Interviewer: A lysine in a target loop sits between a serine and a proline, within reach of both antibody chains. It belongs to a heavy-metal-associated domain-containing protein from Flavobacteriaceae.

The target sequence is: MSFLSENVIPGNYGKKFTTDAKHPDEFKQIEENLMKLDGVKDVMFENGSKPTVFVIHTNKVVTVKAIEDKVKELELHAVPTGPFFPLA

The starting antibody Fv, with heavy chain (HC) and light chain (LC) each numbered sequentially, is: VH: DVQLQESGPGLVKPSQSLSLTCTVTGYSITSGDDWNWIRQFPGNKLEWMGYIDYDGDTSYNPSLKSRISITRDTSKNQFFLQLNSVTTEDTATYYCAILDFVTSYWGQGTLVTVSA VL: DIVLTQSPTIMSVSPGEKVTLTCSASSSAENALFYWYQQKPGSSPKVWIYSTSYLASGVPARFSGSGSGTSYSLTISSMEAEDAASYFCLQWNDDIYTFGGGTKLELK

Predicted structure:
């Protein structure tokens, strides 16, 4: 078994992230930028959460660093939170 | 470069209200962020008191909720703390601050002593 | 109400020793963010570690953070003189910030 740490999200998994994004325009920018990553199936923002939470669902392996870097391109930040969870 | 500066009376009598002003330069308080009040007691314990956000909505520490009010004047780029019915236990250094996701910005702090 | 408990209140450590500071939360919050702040005398607190384990800009690599649930720690692999300061944990959850009581780290 390879040591898939918190730094790698398996395909067909979900992972929550928190972010300093606060405005719908920023949510849309994050979603669009993350969808450019190979393996990102969709990005969904939780309604009304503070701090802001979004969930990534994967269909291939995606690294947490790739996600963090894509958000940082927008001069925003995201950090992973909670466990990986399989898509049911 | 955002800067925050606290101002107000350094001495308040028990049972009166404590009122402080935070003057913000280098960034508009309506452009983003949460604008916080935090105090540090003798003995160094920190307590988050509350914030007013860029839209004007507030969040308060539940332990202070009955006595605290945070307001703002956007034309002066200032936000304010009012703490009612103070006692000597409210003696502390009061800071205004931004608690950002990866960093923070604080004023210098102002000592408020509550004494008869 | 969440209470963050830091013990001991004061810790004295010799140069080069490993340091572990702890912070215990009264309850677990799944989406809460945990921070460590450093404060030196005469200065305001500053973010030292964010989101449990991420080092703030300029923080030396000898620092690390870990934890989950109700138990969190800050570790210094080898104590340096400039590390003497007060350290506070902070939880951000649901529009509420809660500070721990702090640990003063002194050089022996």
């Amino acid at each position: 078994m390879s040591f898939l740490s918190e730094n790698v999200i398996p395909g067909n998994y979900g992972k929550k992230f928190t972010t300093d994004a606060k405005h719908p325009d920023e949510f849309k920018q994050i979603e669009e930028n993350l969808m450019k990553l190979d393996g990102v199936k969709d990005v969904m923002f939780e309604n009304g959460s503070k701090p802001t939470v979004f969930v990534i669902h994967t269909n291939k392996v995606v690294t947490v660093k790739a996600i963090e870097d894509k958000v940082k391109e927008l001069e925003l930040h995201a950090v992973p939170t909670g466990p990986f969870f399989p898509l049911a | 470069d955002v800067q925050l500066q606290e101002s107000g009376p350094g001495l308040v009598k028990p049972s009166q209200s404590l009122s402080l002003t935070c003057t913000v330069t280098g960034y508009s308080i309506t452009s983003g962020d949460d604008w916080n009040w935090i105090r540090q007691f003798p003995g160094n314990k920190l307590e988050w008191m509350g914030y007013i956000d860029y839209d004007g909505d507030t969040s308060y520490n539940p332990s202070l909720k009955s006595r605290i009010s945070i307001t703002r004047d956007t034309s002066k780029n200032q936000f304010f703390l009012q703490l009612n019915s103070v006692t000597t236990e409210d003696t502390a250094t009061y800071y205004c601050a931004i608690l950002d996701f990866v960093t923070s910005y604080w004023g210098q702090g102002t000592l408020v002593t509550v004494s008869a | 109400d969440i209470v963050l408990t830091q013990s001991p209140t004061i810790m004295s450590v010799s140069p080069g020793e490993k340091v572990t500071l702890t912070c215990s939360a009264s309850s677990s919050a799944e989406n809460a963010l945990f921070y460590w702040y450093q404060q030196k005398p005469g200065s305001s607190p500053k973010v030292w570690i964010y989101s449990t384990s991420y080092l703030a800009s300029g923080v030396p690599a000898r620092f690390s953070g870990s934890g989950s649930g109700t138990s969190y720690s800050l570790t210094i692999s080898s104590m340096e003189a400039e590390d003497a300061a007060s350290y506070f944990c902070l939880q951000w959850n649901d529009d509420i910030y809660t500070f721990g009581g702090g640990t003063k780290l002194e050089l022996k």

How do they meet?

Designer: That lysine, target Lys50, forms a salt bridge with HC Asp53, while HC Phe101 lies against target Thr18, Thr19, Asp20, His77 and Val79. Every structure and outcome here is computed, and none is measured.

Interviewer: What comes of HC phenylalanine 101 to leucine with LC tryptophan 92 to tyrosine?

Designer: Computed binding goes down. Both swaps shrink an interface side chain, Phe101 in CDR-H3 and Trp92 in CDR-L3, against target Pro51. The variant has no reliable placement, so its contacts are unknown.

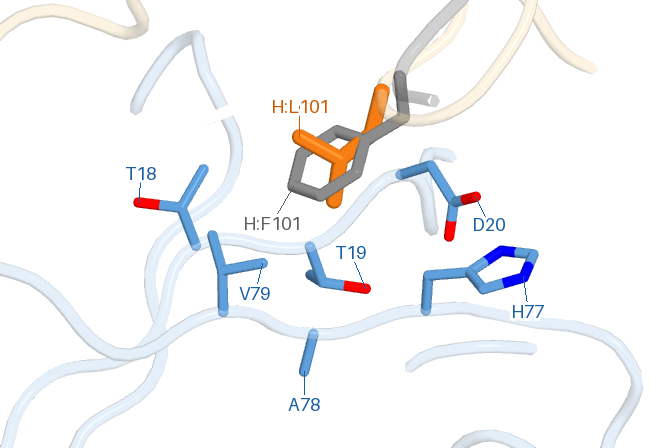
HC phenylalanine 101 to leucine near target Thr18, Asp20, His77 and Val79, with the old side chain gray, the new orange and the target blue. Each close-up shows one of several predicted models, with close polar atoms joined by dashes; only those that persist from model to model count as bonds in the text.

Interviewer: And HC phenylalanine 101 to leucine, LC leucine 33 to isoleucine and LC serine 51 to glutamate?

Designer: They are predicted to weaken binding greatly. Leu33 in CDR-L1 touches target Thr18 and Pro51, and Ser51 in CDR-L2 touches Val79. With no dependable model, blame cannot be divided.

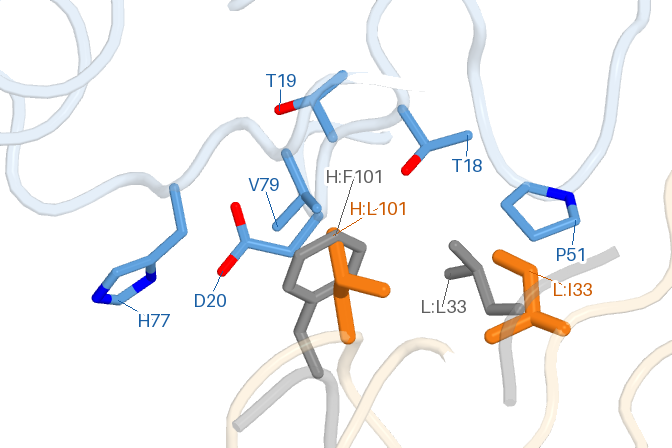
HC phenylalanine 101 to leucine and LC leucine 33 to isoleucine near target Thr18, Pro51 and Val79.

Interviewer: LC leucine 33 to isoleucine with LC aspartate 94 to serine?

Designer: Far inferior by the score, with an uncertain pose. Asp94 hydrogen-bonds to target Lys50 through backbone atoms, which serine retains. Isoleucine branches nearer the backbone and may fit poorly, but neither swap is isolated.

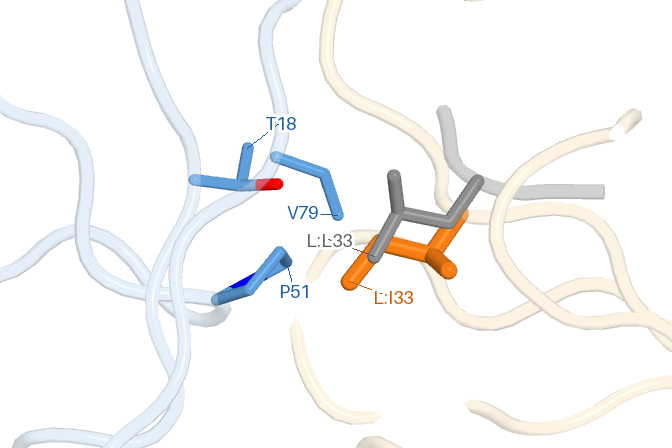
LC leucine 33 to isoleucine near target Thr18, Pro51 and Val79.

Interviewer: HC phenylalanine 101 to isoleucine with LC serine 51 to glutamate?

Designer: This is predicted to be very damaging. No trustworthy pose emerges, though isoleucine plausibly cannot cover the target patch that the flat ring spans.

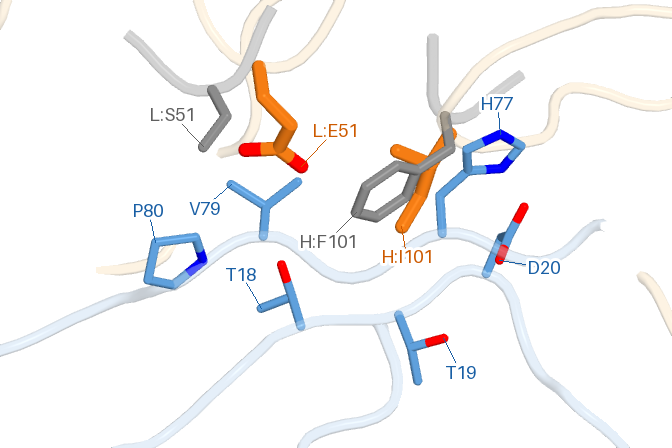
HC phenylalanine 101 to isoleucine and LC serine 51 to glutamate near target Asp20, His77 and Val79.

Interviewer: What about LC tryptophan 92 to tyrosine with LC aspartate 94 to asparagine?

Designer: Computed binding goes up, making this the running best. Tyr92 keeps target Pro51 and adds Lys50, and Asn94 preserves the backbone bond. Lys50 trades its salt bridge from HC Asp53 to LC Asp95, and LC Leu33 leaves target Thr18. The smaller ring may accommodate the lysine better.

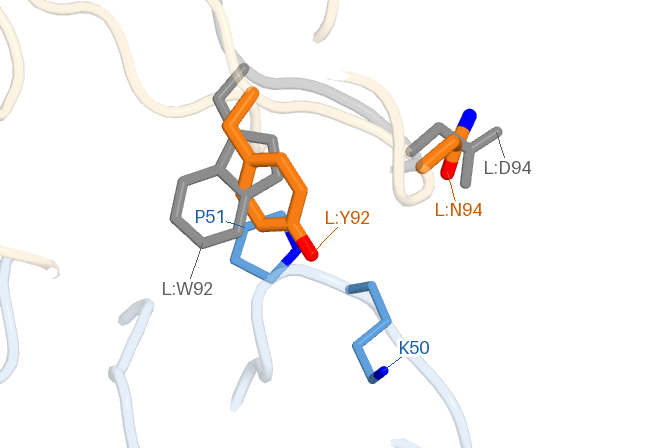
LC tryptophan 92 to tyrosine and aspartate 94 to asparagine near target Lys50 and Pro51.

Interviewer: HC aspartate 33 to threonine, LC serine 51 to glutamine and LC tyrosine 54 to phenylalanine?

Designer: Together they are computed to be highly unfavorable, and the pose is unresolved. Asp33 only grazes target Lys22, but Tyr54 rests on Val79 and hydrogen-bonds to Glu68. Losing that hydroxyl could matter, as could crowding Val79 with glutamine.

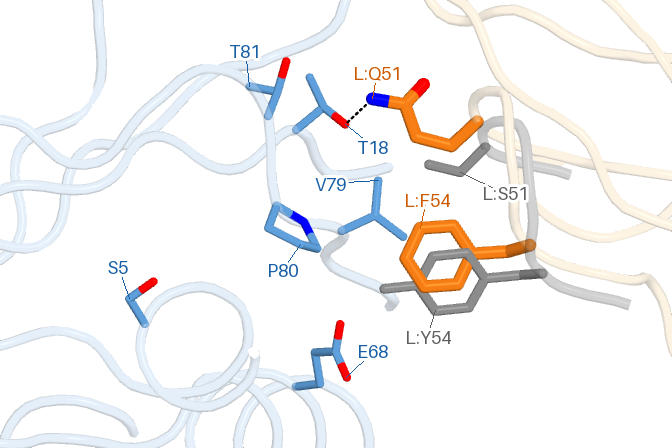
LC tyrosine 54 to phenylalanine and serine 51 to glutamine near target Glu68 and Val79.

Interviewer: HC phenylalanine 101 to leucine, LC asparagine 93 to serine and LC aspartate 95 to asparagine?

Designer: Computed binding falls sharply. The swaps remove both the CDR-H3 ring and the charge pairing Asp95 with target Lys50, while Asn93 is peripheral. No firm pose shows which loss matters.

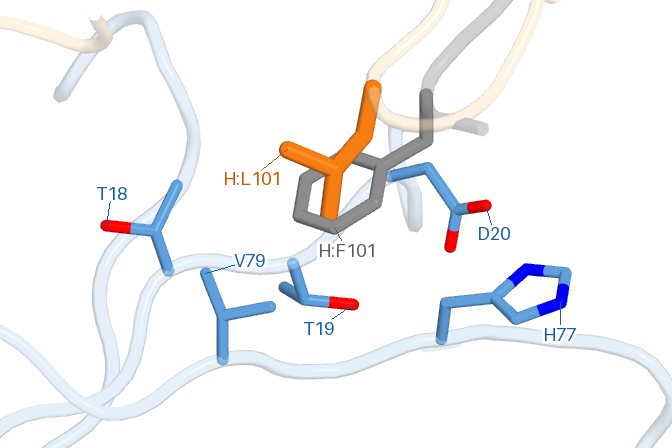
HC phenylalanine 101 to leucine near target Thr18, Asp20, His77 and Val79.

Interviewer: HC serine 31 to glycine with LC serine 51 to glutamate?

Designer: That is predicted to weaken binding. Position 31 has no lasting target contact either way. Glu51 shifts from target Val79 to His77 and Asp20, where like charges probably repel. A new salt bridge from HC Asp100 to target Lys22 apparently fails to compensate.

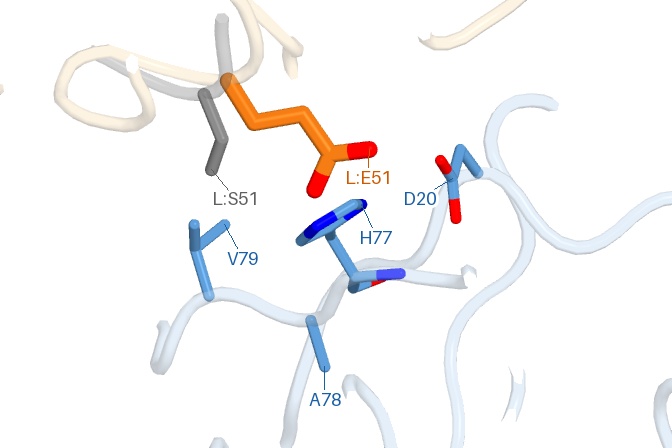
LC serine 51 to glutamate near target Asp20, His77 and Val79, with the old binder laid onto the new pose.

Interviewer: HC tyrosine 51 to lysine with LC leucine 33 to glycine?

Designer: Much inferior by the score, and not reliably placed. Tyr51 in CDR-H2 skims target Lys50, so a lysine there might repel it. Glycine also removes the side chain touching target Pro51.

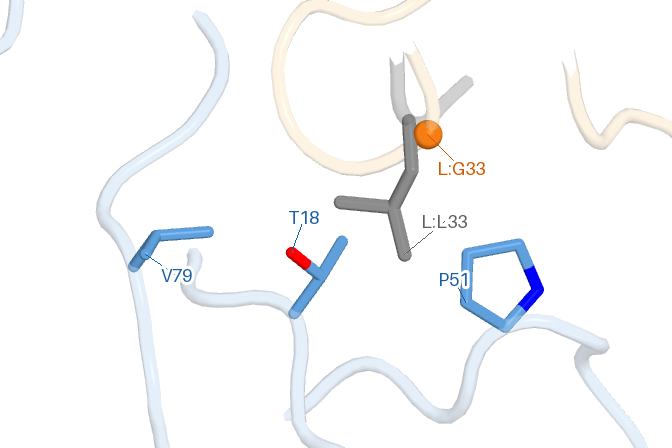
LC leucine 33 to glycine near target Thr18 and Pro51, with the variant laid onto the earlier pose.

Interviewer: LC phenylalanine 34 to leucine with LC tyrosine 92 to tryptophan?

Designer: Computed binding drops. Position 34 stays off the target. Trp92 keeps target Pro51 but loses Lys50, whose salt bridge returns from LC Asp95 to HC Asp53. That again suggests a smaller ring suits position 92, though Leu34 could act indirectly.

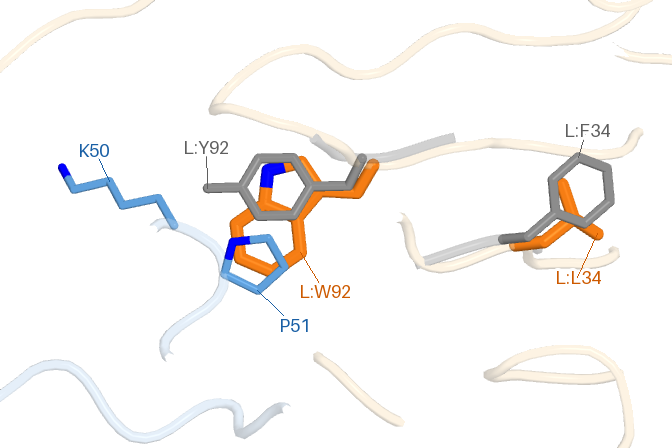
LC tyrosine 92 to tryptophan and phenylalanine 34 to leucine near target Lys50 and Pro51.

Interviewer: HC aspartate 33 to glutamate with LC serine 53 to aspartate?

Designer: These are predicted to be tolerated, with about equal binding, so the running best stands. Glu33 still only brushes target Lys22, and position 53 makes no persistent contact.

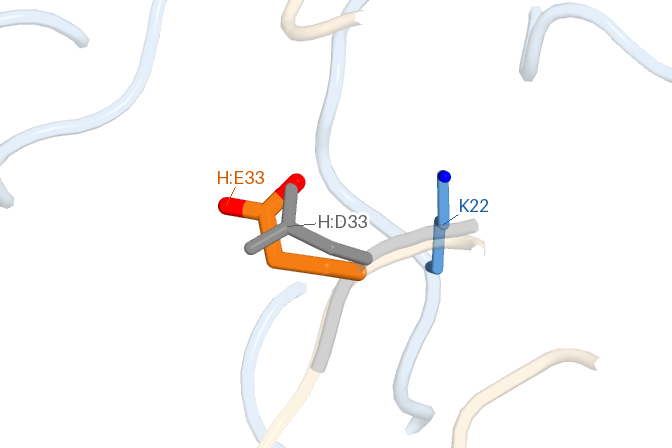
HC aspartate 33 to glutamate near target Lys22.

Interviewer: HC phenylalanine 101 to leucine, LC tyrosine 54 to isoleucine and LC tyrosine 92 to methionine?

Designer: The set is predicted to be severely damaging. The pose is uncertain, but it removes aromatic rings facing target His77, Val79 and Pro51, along with the hydroxyl bonded to Glu68.

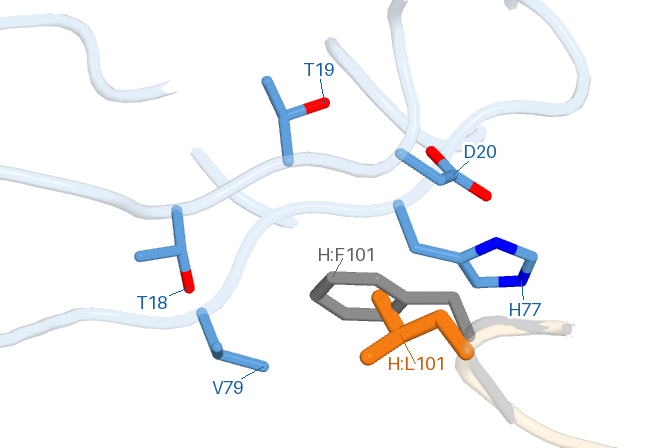
HC phenylalanine 101 to leucine near target His77 and Val79, with the variant laid onto the earlier pose.

Interviewer: HC valine 102 to histidine, LC asparagine 31 to threonine and LC tyrosine 92 to aspartate?

Designer: Computed binding plunges, leaving no credible pose. Val102 touches target His77, Asn31 touches Val53, and Tyr92 covers Lys50 and Pro51. Histidine may be too bulky, and aspartate offers little surface for the proline.

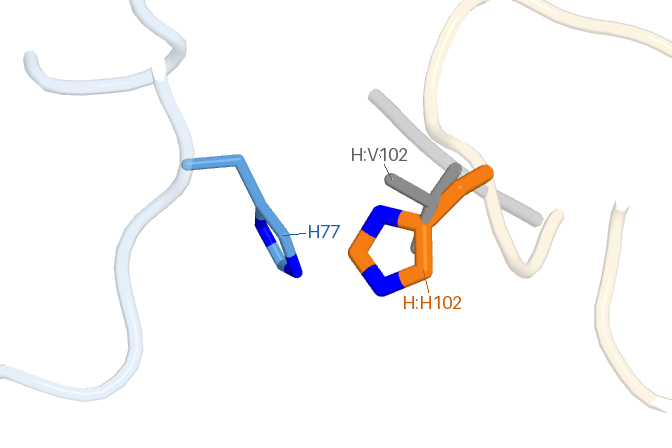
HC valine 102 to histidine near target His77, with the variant laid onto the earlier pose.

Interviewer: HC phenylalanine 101 to tyrosine with LC serine 53 to asparagine?

Designer: This is computed to be strongly unfavorable, without a settled pose. Ser53 lies off the target and tolerates aspartate, so suspicion falls on Tyr101, whose hydroxyl may find no room.

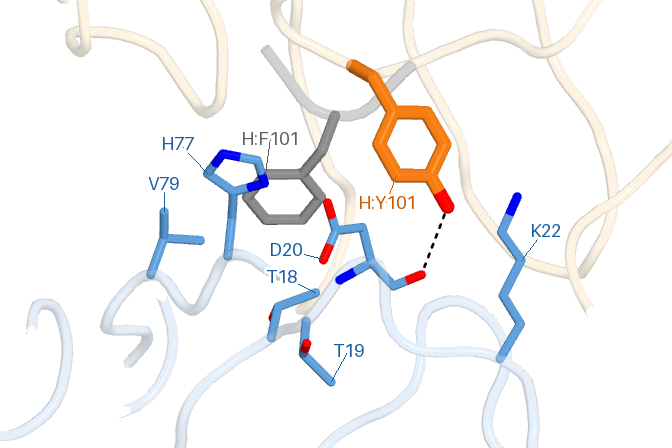
HC phenylalanine 101 to tyrosine near target Thr19, Asp20, Lys22 and His77.

Interviewer: HC tyrosine 54 to serine, LC asparagine 93 to serine and LC aspartate 95 to asparagine?

Designer: They are predicted to strengthen binding and become the running best. Asn95 gives up its salt bridge but hydrogen-bonds to the backbone of target Lys50 and touches Ser49. HC Asp34 and Asp53 now pair with that lysine, and LC Asn31 reaches target Thr81. Ser54 loses the tyrosine's hold on target Lys22, and Ser93 stays marginal. The same LC swaps accompany Leu101 in an earlier variant, which points to the leucine as the problem there.

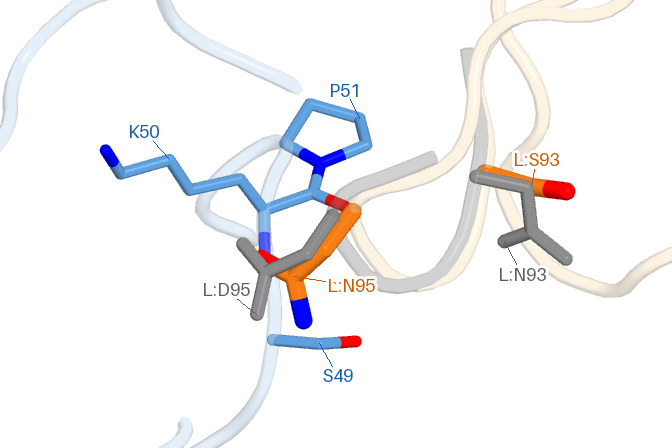
LC aspartate 95 to asparagine and asparagine 93 to serine near target Ser49, Lys50 and Pro51.

Interviewer: HC aspartate 53 to asparagine with LC leucine 33 to isoleucine?

Designer: Computed binding goes far down, and the placement is doubtful. Asparagine cannot keep the salt bridge to target Lys50, but isoleucine beside Pro51 also recurs in poor variants, so either could be responsible.

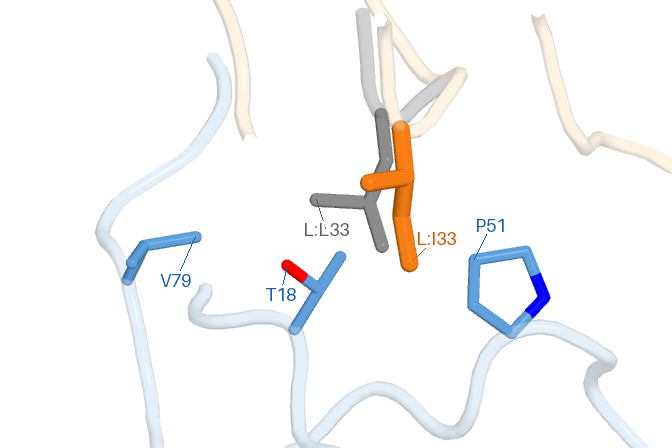
LC leucine 33 to isoleucine near target Thr18, Pro51 and Val79.

Interviewer: LC serine 51 to alanine with LC tyrosine 92 to phenylalanine?

Designer: The pair is predicted to be advantageous and is carried forward. Ala51 still meets target Val79, and Phe92 still covers Lys50 and Pro51, while HC Phe101 loses target Thr18. The contacts do not explain the gain, though shedding hydroxyls may suit these nonpolar surfaces.

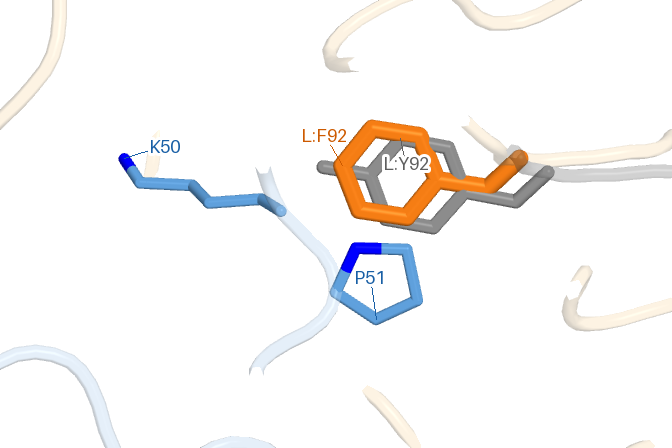
LC tyrosine 92 to phenylalanine near target Lys50 and Pro51.

Interviewer: Which design is best overall?

Designer: That last variant, with a confidently modelled interface and far better predicted binding than the start. It carries HC Ser54 and LC Ala51, Phe92, Ser93, Asn94 and Asn95.

Its sequence is: VH: DVQLQESGPGLVKPSQSLSLTCTVTGYSITSGDDWNWIRQFPGNKLEWMGYIDSDGDTSYNPSLKSRISITRDTSKNQFFLQLNSVTTEDTATYYCAILDFVTSYWGQGTLVTVSA VL: DIVLTQSPTIMSVSPGEKVTLTCSASSSAENALFYWYQQKPGSSPKVWIYATSYLASGVPARFSGSGSGTSYSLTISSMEAEDAASYFCLQFSNNIYTFGGGTKLELK

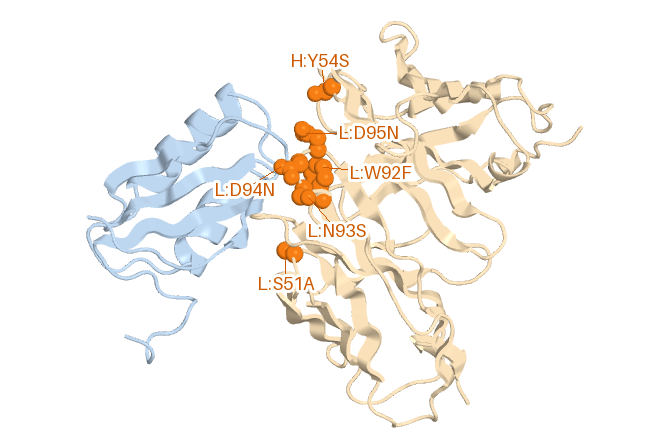
The final complex, with the target pale blue, the binder pale orange and side chains that differ from the start as orange spheres.

Interviewer: What does this target want from a binder?

Designer: Around target Lys50, the predictions favor acids at HC 34 and 53, asparagines at LC 94 and 95 bonding to its backbone, and phenylalanine at LC 92 covering it and Pro51. HC Asp34 also pairs with target Lys22, and LC Glu30 with Lys16. Over target His77 and Val79, they favor HC Phe101 and Val102, a small residue at LC 51, and LC Tyr54 reaching Glu68.

They disfavor replacing HC Phe101 or LC Leu33, putting glutamate at LC 51 near target Asp20, and losing the ring at LC 92. Since every variant combines swaps, each single preference remains an inference.